# Mutations in a minibinder against an Oxalobacteraceae ASCH domain protein

The target was an ASCH domain-containing protein from Oxalobacteraceae.

Target sequence: MLDYYFPAALVPEIISGRKNRVVTALPASGLPPPVGSRVHLYSGSGKKDRVLIAQGRICAVRPVLLWGDLMAVDGRDLSATEAQAFALAEGYVSFEQLKAWCQQRHALPFSGYLAQWEAHPIPIQSPLF

Starting binder sequence: MRRHQVSRESILRQLERQIRRSPLTPEDKRRLLREVEAALRAAGYSEREIREGLREARRLLRRQ

The two are predicted to dock like this:
């Protein structure tokens, strides 16, 4: 079971399915999650304030390395234009914002992964329907 | 496993960019070598391959 946390601004994109992937750091084990891993997607910052907004399973995992202007996804060194497009697709306003996010939270070089999930329907909780 | 690795050349090109941007102190050079090693390890290179990459990185830094 994997728990991913998102700022409130991204919740509509996740619920709609327009956002179905995330860049995050490798866990302490150094291994990305296997394809088929269950995921819970939350708003909030941790267990005390989280709200479940979607569930799913990992359907793709691609390694990510970020060091200065080097942005590599799935082993491919992205051009400046591709890095900017990637950052926009991940919900940042620019590649510079993505770099700042990684640097603020993690030692450089940033080593992580791009996880893509397939969303699963959340069970209906209203029996009156 | 290797089909999903960033190339050592890409990592070394990033080092070259850092070298070109400004003069480096000895502390900067030590930091950059640690960062090169971390990038190679994160990319999944073997210890031998990491040693090879670091030899080239040290060569580039000596040209500074």

The structures and all effects on binding came from computational prediction, not measurement.

## The helices facing target Leu65 and Trp67

The first design carried Ile11Phe in binder helix 1, where isoleucine had packed against target Leu65 and Trp67. For this variant, the predicted strength of binding shrank sharply. No reliable binding arrangement emerged, perhaps because the rigid ring could not fit where the branched side chain had.

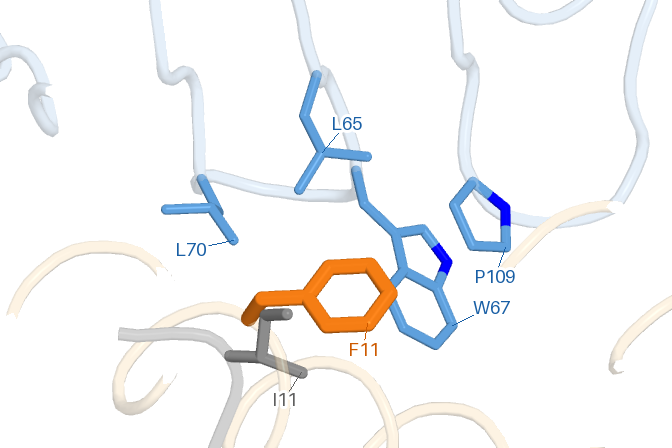
Ile11Phe beside target Leu65 and Trp67, with the old side chain gray, the new one orange and target residues blue. Dashes in these pictures mark polar contacts in a single prediction; the description keeps to bonds found in a majority of the models.

Next came His4Gln and Glu35Met. The binder's loop histidine had hydrogen-bonded to target Asp74, while its helix 2 glutamate had hydrogen-bonded to target Trp67 and packed against Trp67 and Pro109. The prediction: a much worse binder. Its placement was uncertain. Methionine cannot match a carboxylate as a hydrogen-bond acceptor, though either mutation could have contributed.

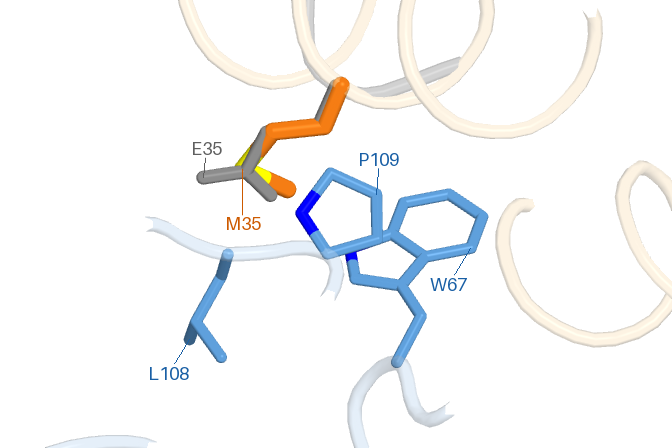
Glu35Met, overlaid on the earlier pose, near target Trp67 and Pro109.

Ile11Lys was paired with Gln14Trp. Besides the isoleucine's nonpolar contacts, this changed a glutamine that had lain against target Trp67, Gly68 and Leu70 and hydrogen-bonded to the Asp69 backbone. Once both were introduced, the modelled interaction weakened greatly. The binder found no clear position, possibly reflecting a buried charge, an oversized ring or both.

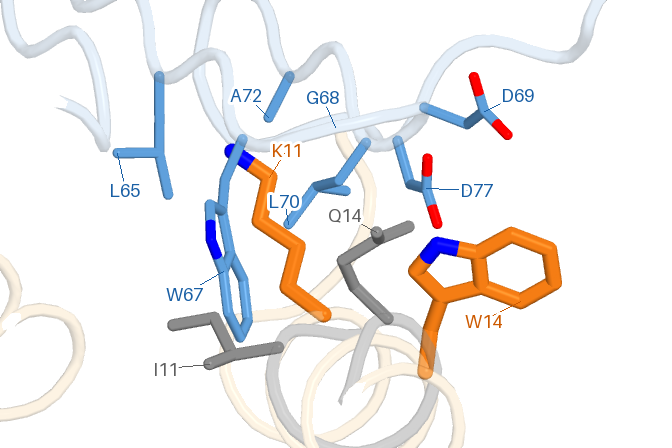
Gln14Trp and Ile11Lys, overlaid on the earlier pose, near target Leu65, Trp67 and Leu70.

Arg17Leu replaced a helix 1 residue that only grazed target Asp69 and Leu70, and Glu35Phe replaced the hydrogen-bond partner of target Trp67. For this variant, expected binding strength fell steeply. No dependable complex was obtained. Losing the glutamate's hydrogen bond was again a plausible cause, although it was not tested alone.

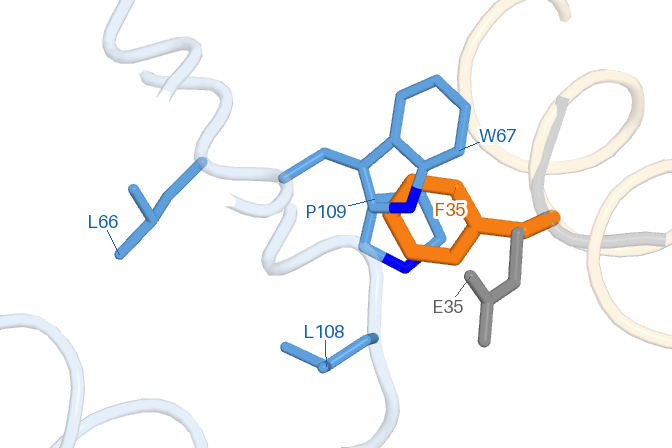
Glu35Phe, overlaid on the earlier pose, near target Trp67, Leu108 and Pro109.

Ile11Glu and Ala39Phe altered both helices beside target Leu65; the isoleucine had also touched target Trp67, and the alanine target Pro109. The computed result: a far worse binder. Its position was unresolved. A carboxylate would be poorly solvated on this nonpolar patch, and the ring may have crowded it.

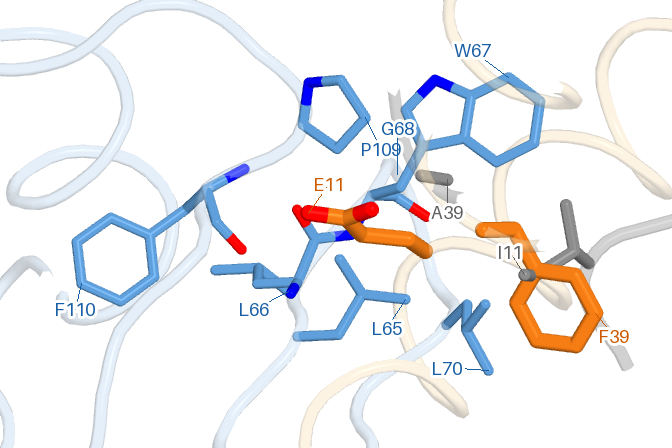
Ala39Phe and Ile11Glu, overlaid on the earlier pose, near target Leu65, Trp67 and Pro109.

## Helix 1 and the target surface toward Asp77

Val6Pro changed a binder loop residue resting on target Ala72, while Ile11Thr changed the contact with target Leu65 and Trp67. Once they were introduced, the predicted interaction became much weaker. The model gave no trustworthy arrangement. Threonine offers less nonpolar surface than isoleucine, and proline may have distorted the loop.

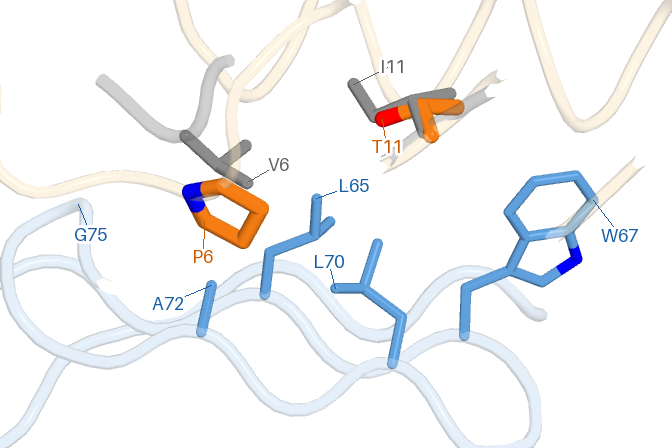
Val6Pro and Ile11Thr, overlaid on the earlier pose, near target Leu65, Trp67 and Ala72.

Ser10Trp replaced a helix 1 serine that touched and hydrogen-bonded to target Asp77. Ala42Ser accompanied it, at a helix 2 site just within reach of target Leu65 and Ser111. For this variant, modelled binding strength dropped heavily. The binder could not be placed reliably, and tryptophan's bulk was one possible reason.

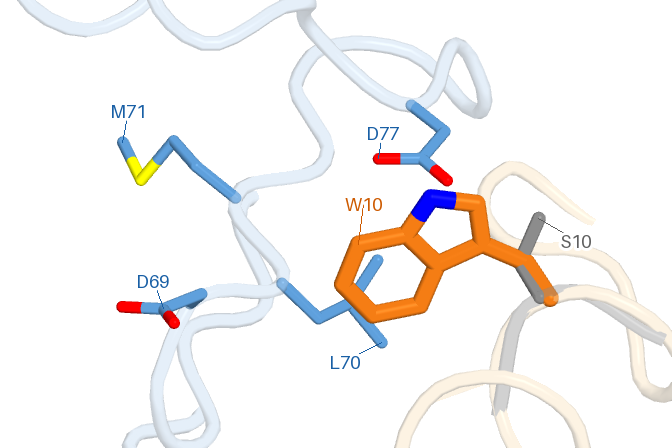
Ser10Trp, overlaid on the earlier pose, near target Leu70 and Asp77.

Ser10Asp changed the same serine, together with Arg17Met at the edge of target Asp69 and Leu70. The prediction: essentially no change in binding. The binder shifted, its aspartate only brushing target Leu65 and Gly75 while its methionine packed on target Leu70 and Asp77. Binder Val6 moved from target Ala72 to Leu65 and Ser111, and binder Gln14 lost its backbone hydrogen bond. Gains and losses apparently balanced, and the starting sequence remained the best design so far.

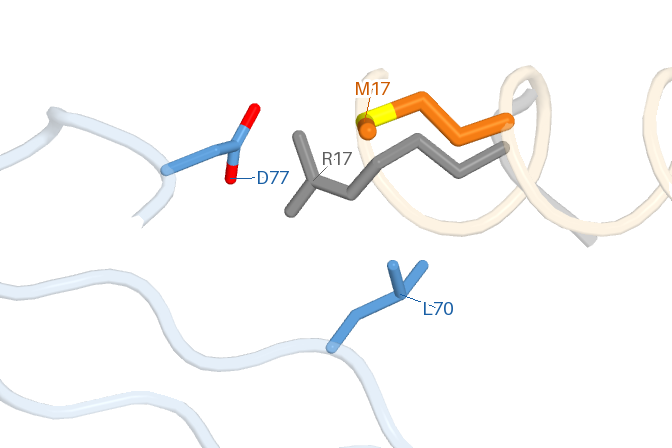
Arg17Met near target Leu70 and Asp77, with the old binder overlaid on the new pose.

Ile11Val and Leu15Ser shortened two helix 1 residues that had packed on target Trp67. Once both were introduced, the computed interaction weakened substantially. Each still touched the tryptophan, but the valine no longer reached target Leu65, and binder Arg13 lost its salt bridge to target Asp77. New contacts from binder Gln5, Val6 and Gln18 seemingly could not offset the thinner nonpolar packing.

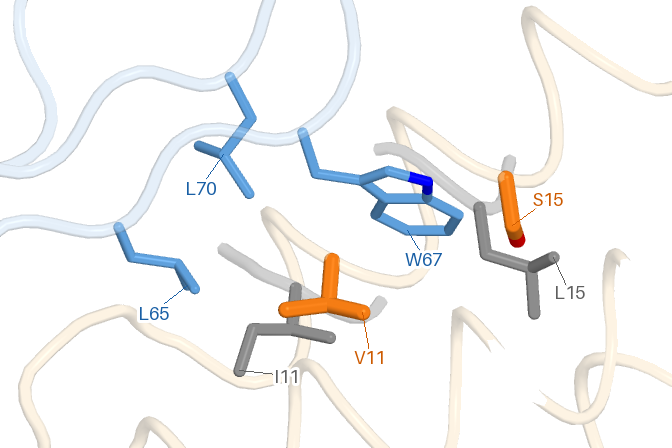
Ile11Val and Leu15Ser beside target Leu65, Trp67 and Leu70.

Arg13Gln removed the binder's charge opposite target Asp77, and Ala39Asp replaced the methyl group against target Leu65 and Pro109. For this variant, the predicted strength of binding shrank markedly. No convincing pose was found. Burying an aspartate between nonpolar residues was probably costly, though its effect could not be separated from the loss of the salt bridge.

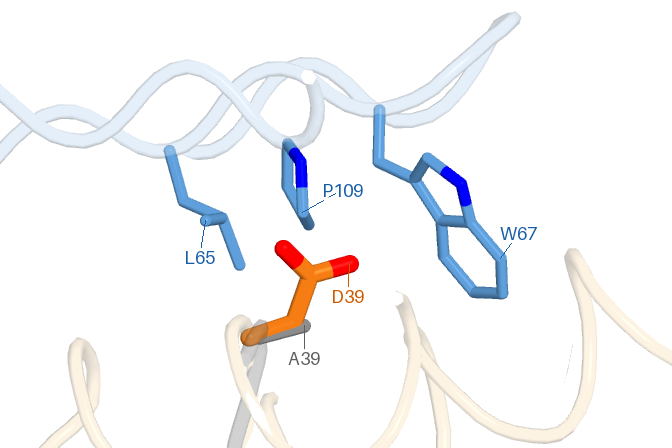
Ala39Asp, overlaid on the earlier pose, near target Leu65, Trp67 and Pro109.

## The binder's N-terminal loop and the target strands

His4Leu alone replaced the histidine that hydrogen-bonded to target Asp74. The modelled outcome: a worse binder. The leucine lay against target Pro63, Val64 and Leu65 instead, which suggested that nonpolar packing from this position did not make up for the polar contact.

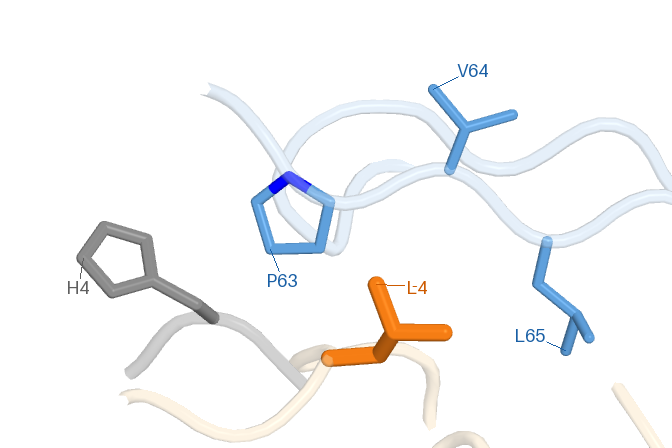
His4Leu near target Pro63, Val64 and Leu65, with the old binder overlaid on the new pose.

Val6Ala and Ala39Gly trimmed the side chains facing target Ala72 and target Leu65 and Pro109, respectively. Once they were introduced, the expected interaction weakened. Both new residues made only marginal contact, and the binder's Arg13 salt bridge disappeared, although its Ser7 gained a hydrogen bond to target Asp77. The smaller residues probably left the nonpolar surface underfilled.

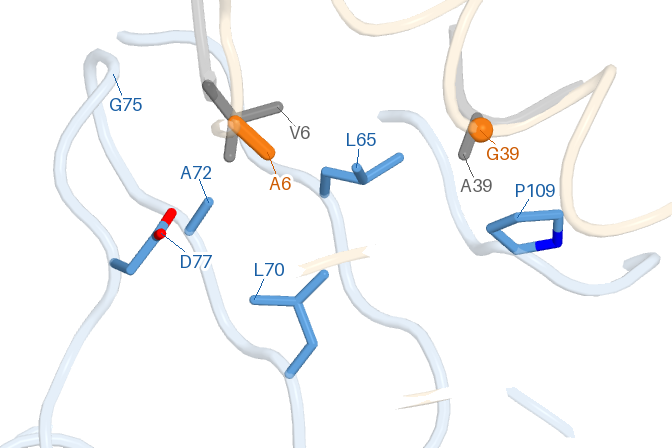
Val6Ala and Ala39Gly near target Leu65, Ala72 and Pro109.

Arg3Pro and Ala42Phe changed two peripheral binder residues, the first skimming target Asp74 and the second target Leu65 and Ser111. For this variant, predicted binding strength persisted at about the same level. The proline made no consistent contact, whereas the phenylalanine spread over target Leu26, Pro63, Val64, Leu65 and Ser111. Binder Gln5 gained a backbone hydrogen bond with target Gly75, but the Arg13 salt bridge was lost. The extra contacts brought no net benefit, and neither mutation was kept.

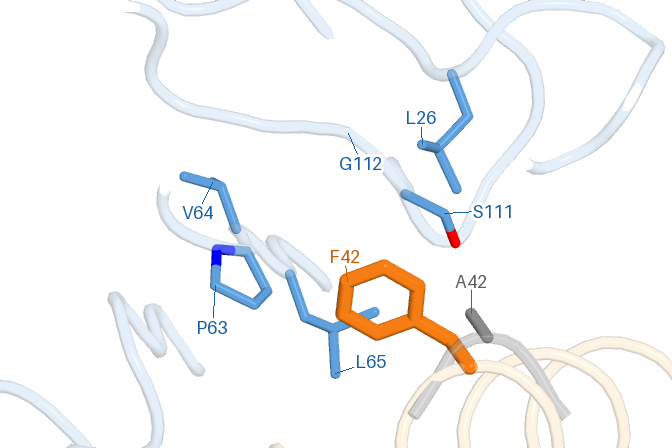
Ala42Phe beside target Leu26, Pro63, Leu65 and Ser111.

Val6Gln alone replaced the valine on target Ala72. The prediction: a far worse binder. No well-defined complex formed in the model, suggesting that this site needed a compact nonpolar group rather than a longer, polar one.

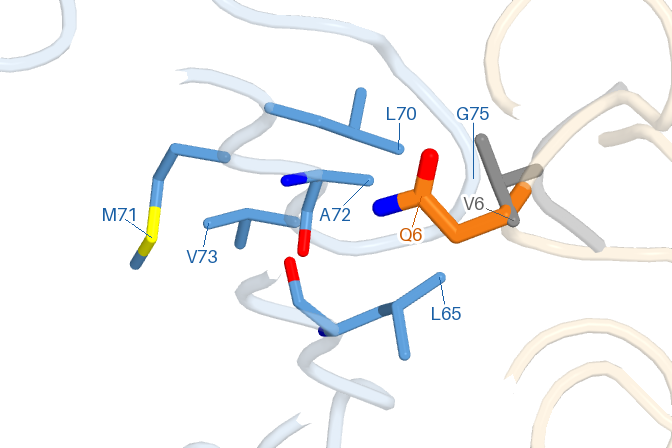
Val6Gln, overlaid on the earlier pose, near target Leu65, Leu70 and Ala72.

Gln5Leu changed a loop residue in faint contact with target Gly75, and Arg21Gln a helix 1 residue with no persistent target contact. Once both were introduced, the modelled interaction strengthened. The leucine packed on target Pro63, Val64, Leu65, Ala72, Val73 and Asp74, and binder Glu35 gained contact with target Leu108. Because the new glutamine stayed clear of the target, the leucine's cover of this largely nonpolar patch was the likelier cause, though it was not isolated. This became the best design so far, and both mutations were carried forward.

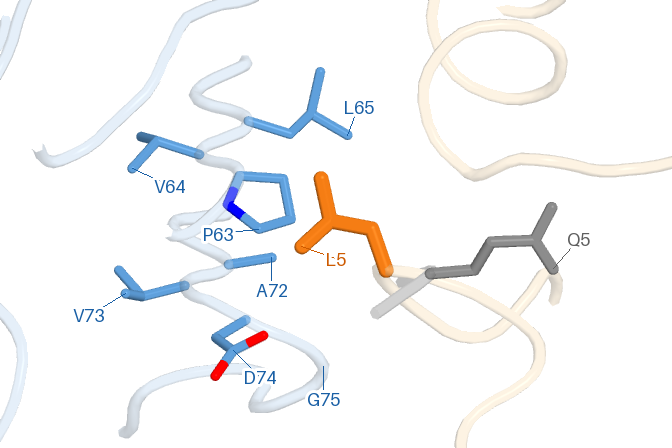
Gln5Leu beside target Pro63, Leu65, Ala72 and Asp74.

## Around target Trp67 and Asp69

Leu15Asp and Glu35Arg altered two binder residues that packed on target Trp67; the glutamate had also hydrogen-bonded to it and touched target Leu108. For this variant, computed binding strength shrank sharply relative to the best design so far. The binder's position became uncertain. Aspartate is a poor substitute for leucine against an aromatic ring, and arginine cannot accept the indole's hydrogen bond, so either may have been responsible.

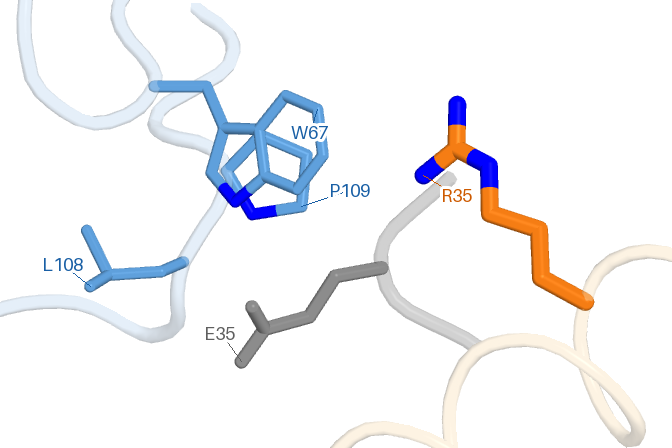
Glu35Arg, overlaid on the earlier pose, near target Trp67, Leu108 and Pro109.

Gln14Glu alone replaced the glutamine that contacted target Trp67, Gly68 and Leu70 and hydrogen-bonded to the Asp69 backbone. The prediction: a better binder. The similarly shaped glutamate kept those contacts and also packed on target Asp69, despite their like charges. Binder Arg17 now lay against that aspartate and formed a salt bridge with it. The glutamate may have positioned the arginine, which would in turn have eased the repulsion. The mutation was retained in the new best design so far.

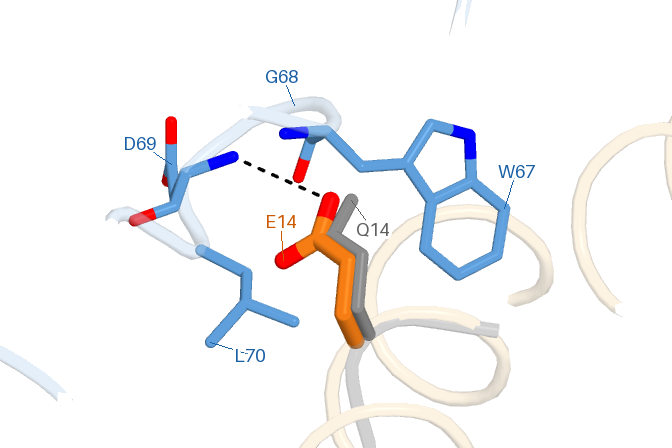
Gln14Glu beside target Trp67, Gly68, Asp69 and Leu70.

Ser10Gly removed a hydroxyl bonded to target Asp77, and Ala39Met lengthened a side chain then resting on target Pro109. Once both were introduced, the predicted interaction strengthened. The methionine packed across target Leu65, Trp67 and Pro109. The glycine hardly touched the target, but binder Ser7 now hydrogen-bonded to target Asp77 through both backbone and side chain. Binder Val6 gained target Leu65, while binder Leu5 lost target Val64, Ala72 and Val73. A flexible nonpolar chain may have filled space that a rigid ring or a charge could not, and glycine may have let the loop approach more closely. Their contributions were not separated, and both were kept.

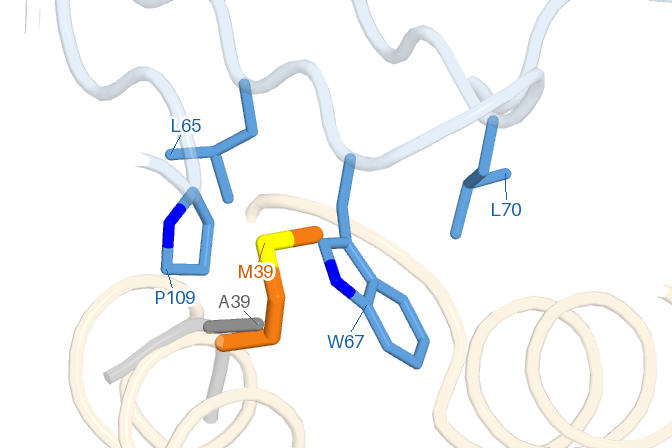
Ala39Met beside target Leu65, Trp67 and Pro109.

## The interface as a whole

The best design overall carried Gln5Leu, Ser10Gly, Gln14Glu, Arg21Gln and Ala39Met. It was predicted to bind far better than the starting design, with a confidently modelled interface.

Final binder sequence: MRRHLVSREGILRELERQIRQSPLTPEDKRRLLREVEAMLRAAGYSEREIREGLREARRLLRRQ

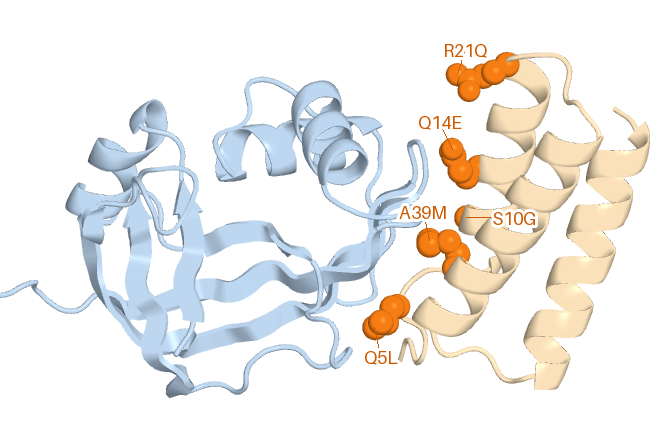
The final complex, with the target pale blue, the binder pale orange and side chains that differ from the start as orange spheres.

The predictions favored aliphatic cover of target Leu65, Trp67 and Pro109, supplied by binder Ile11, Leu15, Val36, Ala38 and a flexible Met39. In the binder's loop, they favored Leu5 on target Pro63 and Leu65, and a compact Val6 on target Leu65, Leu70 and Ala72. Around this core, the preferred polar contacts were binder Glu35 to target Trp67, Glu14 to the target Asp69 backbone, Arg17 to that aspartate's side chain, and Ser7 to target Asp77, with a small residue at binder position 10.

On the same predictions, the changes to avoid were a ring at binder position 11, glutamine at 6 and leucine at 4, each tested alone. Evidence from paired mutations also argued, less directly, against charged or smaller residues at binder positions 11, 15 and 39, against tryptophan at 10 or 14, and against giving up the hydrogen-bond acceptor at 35.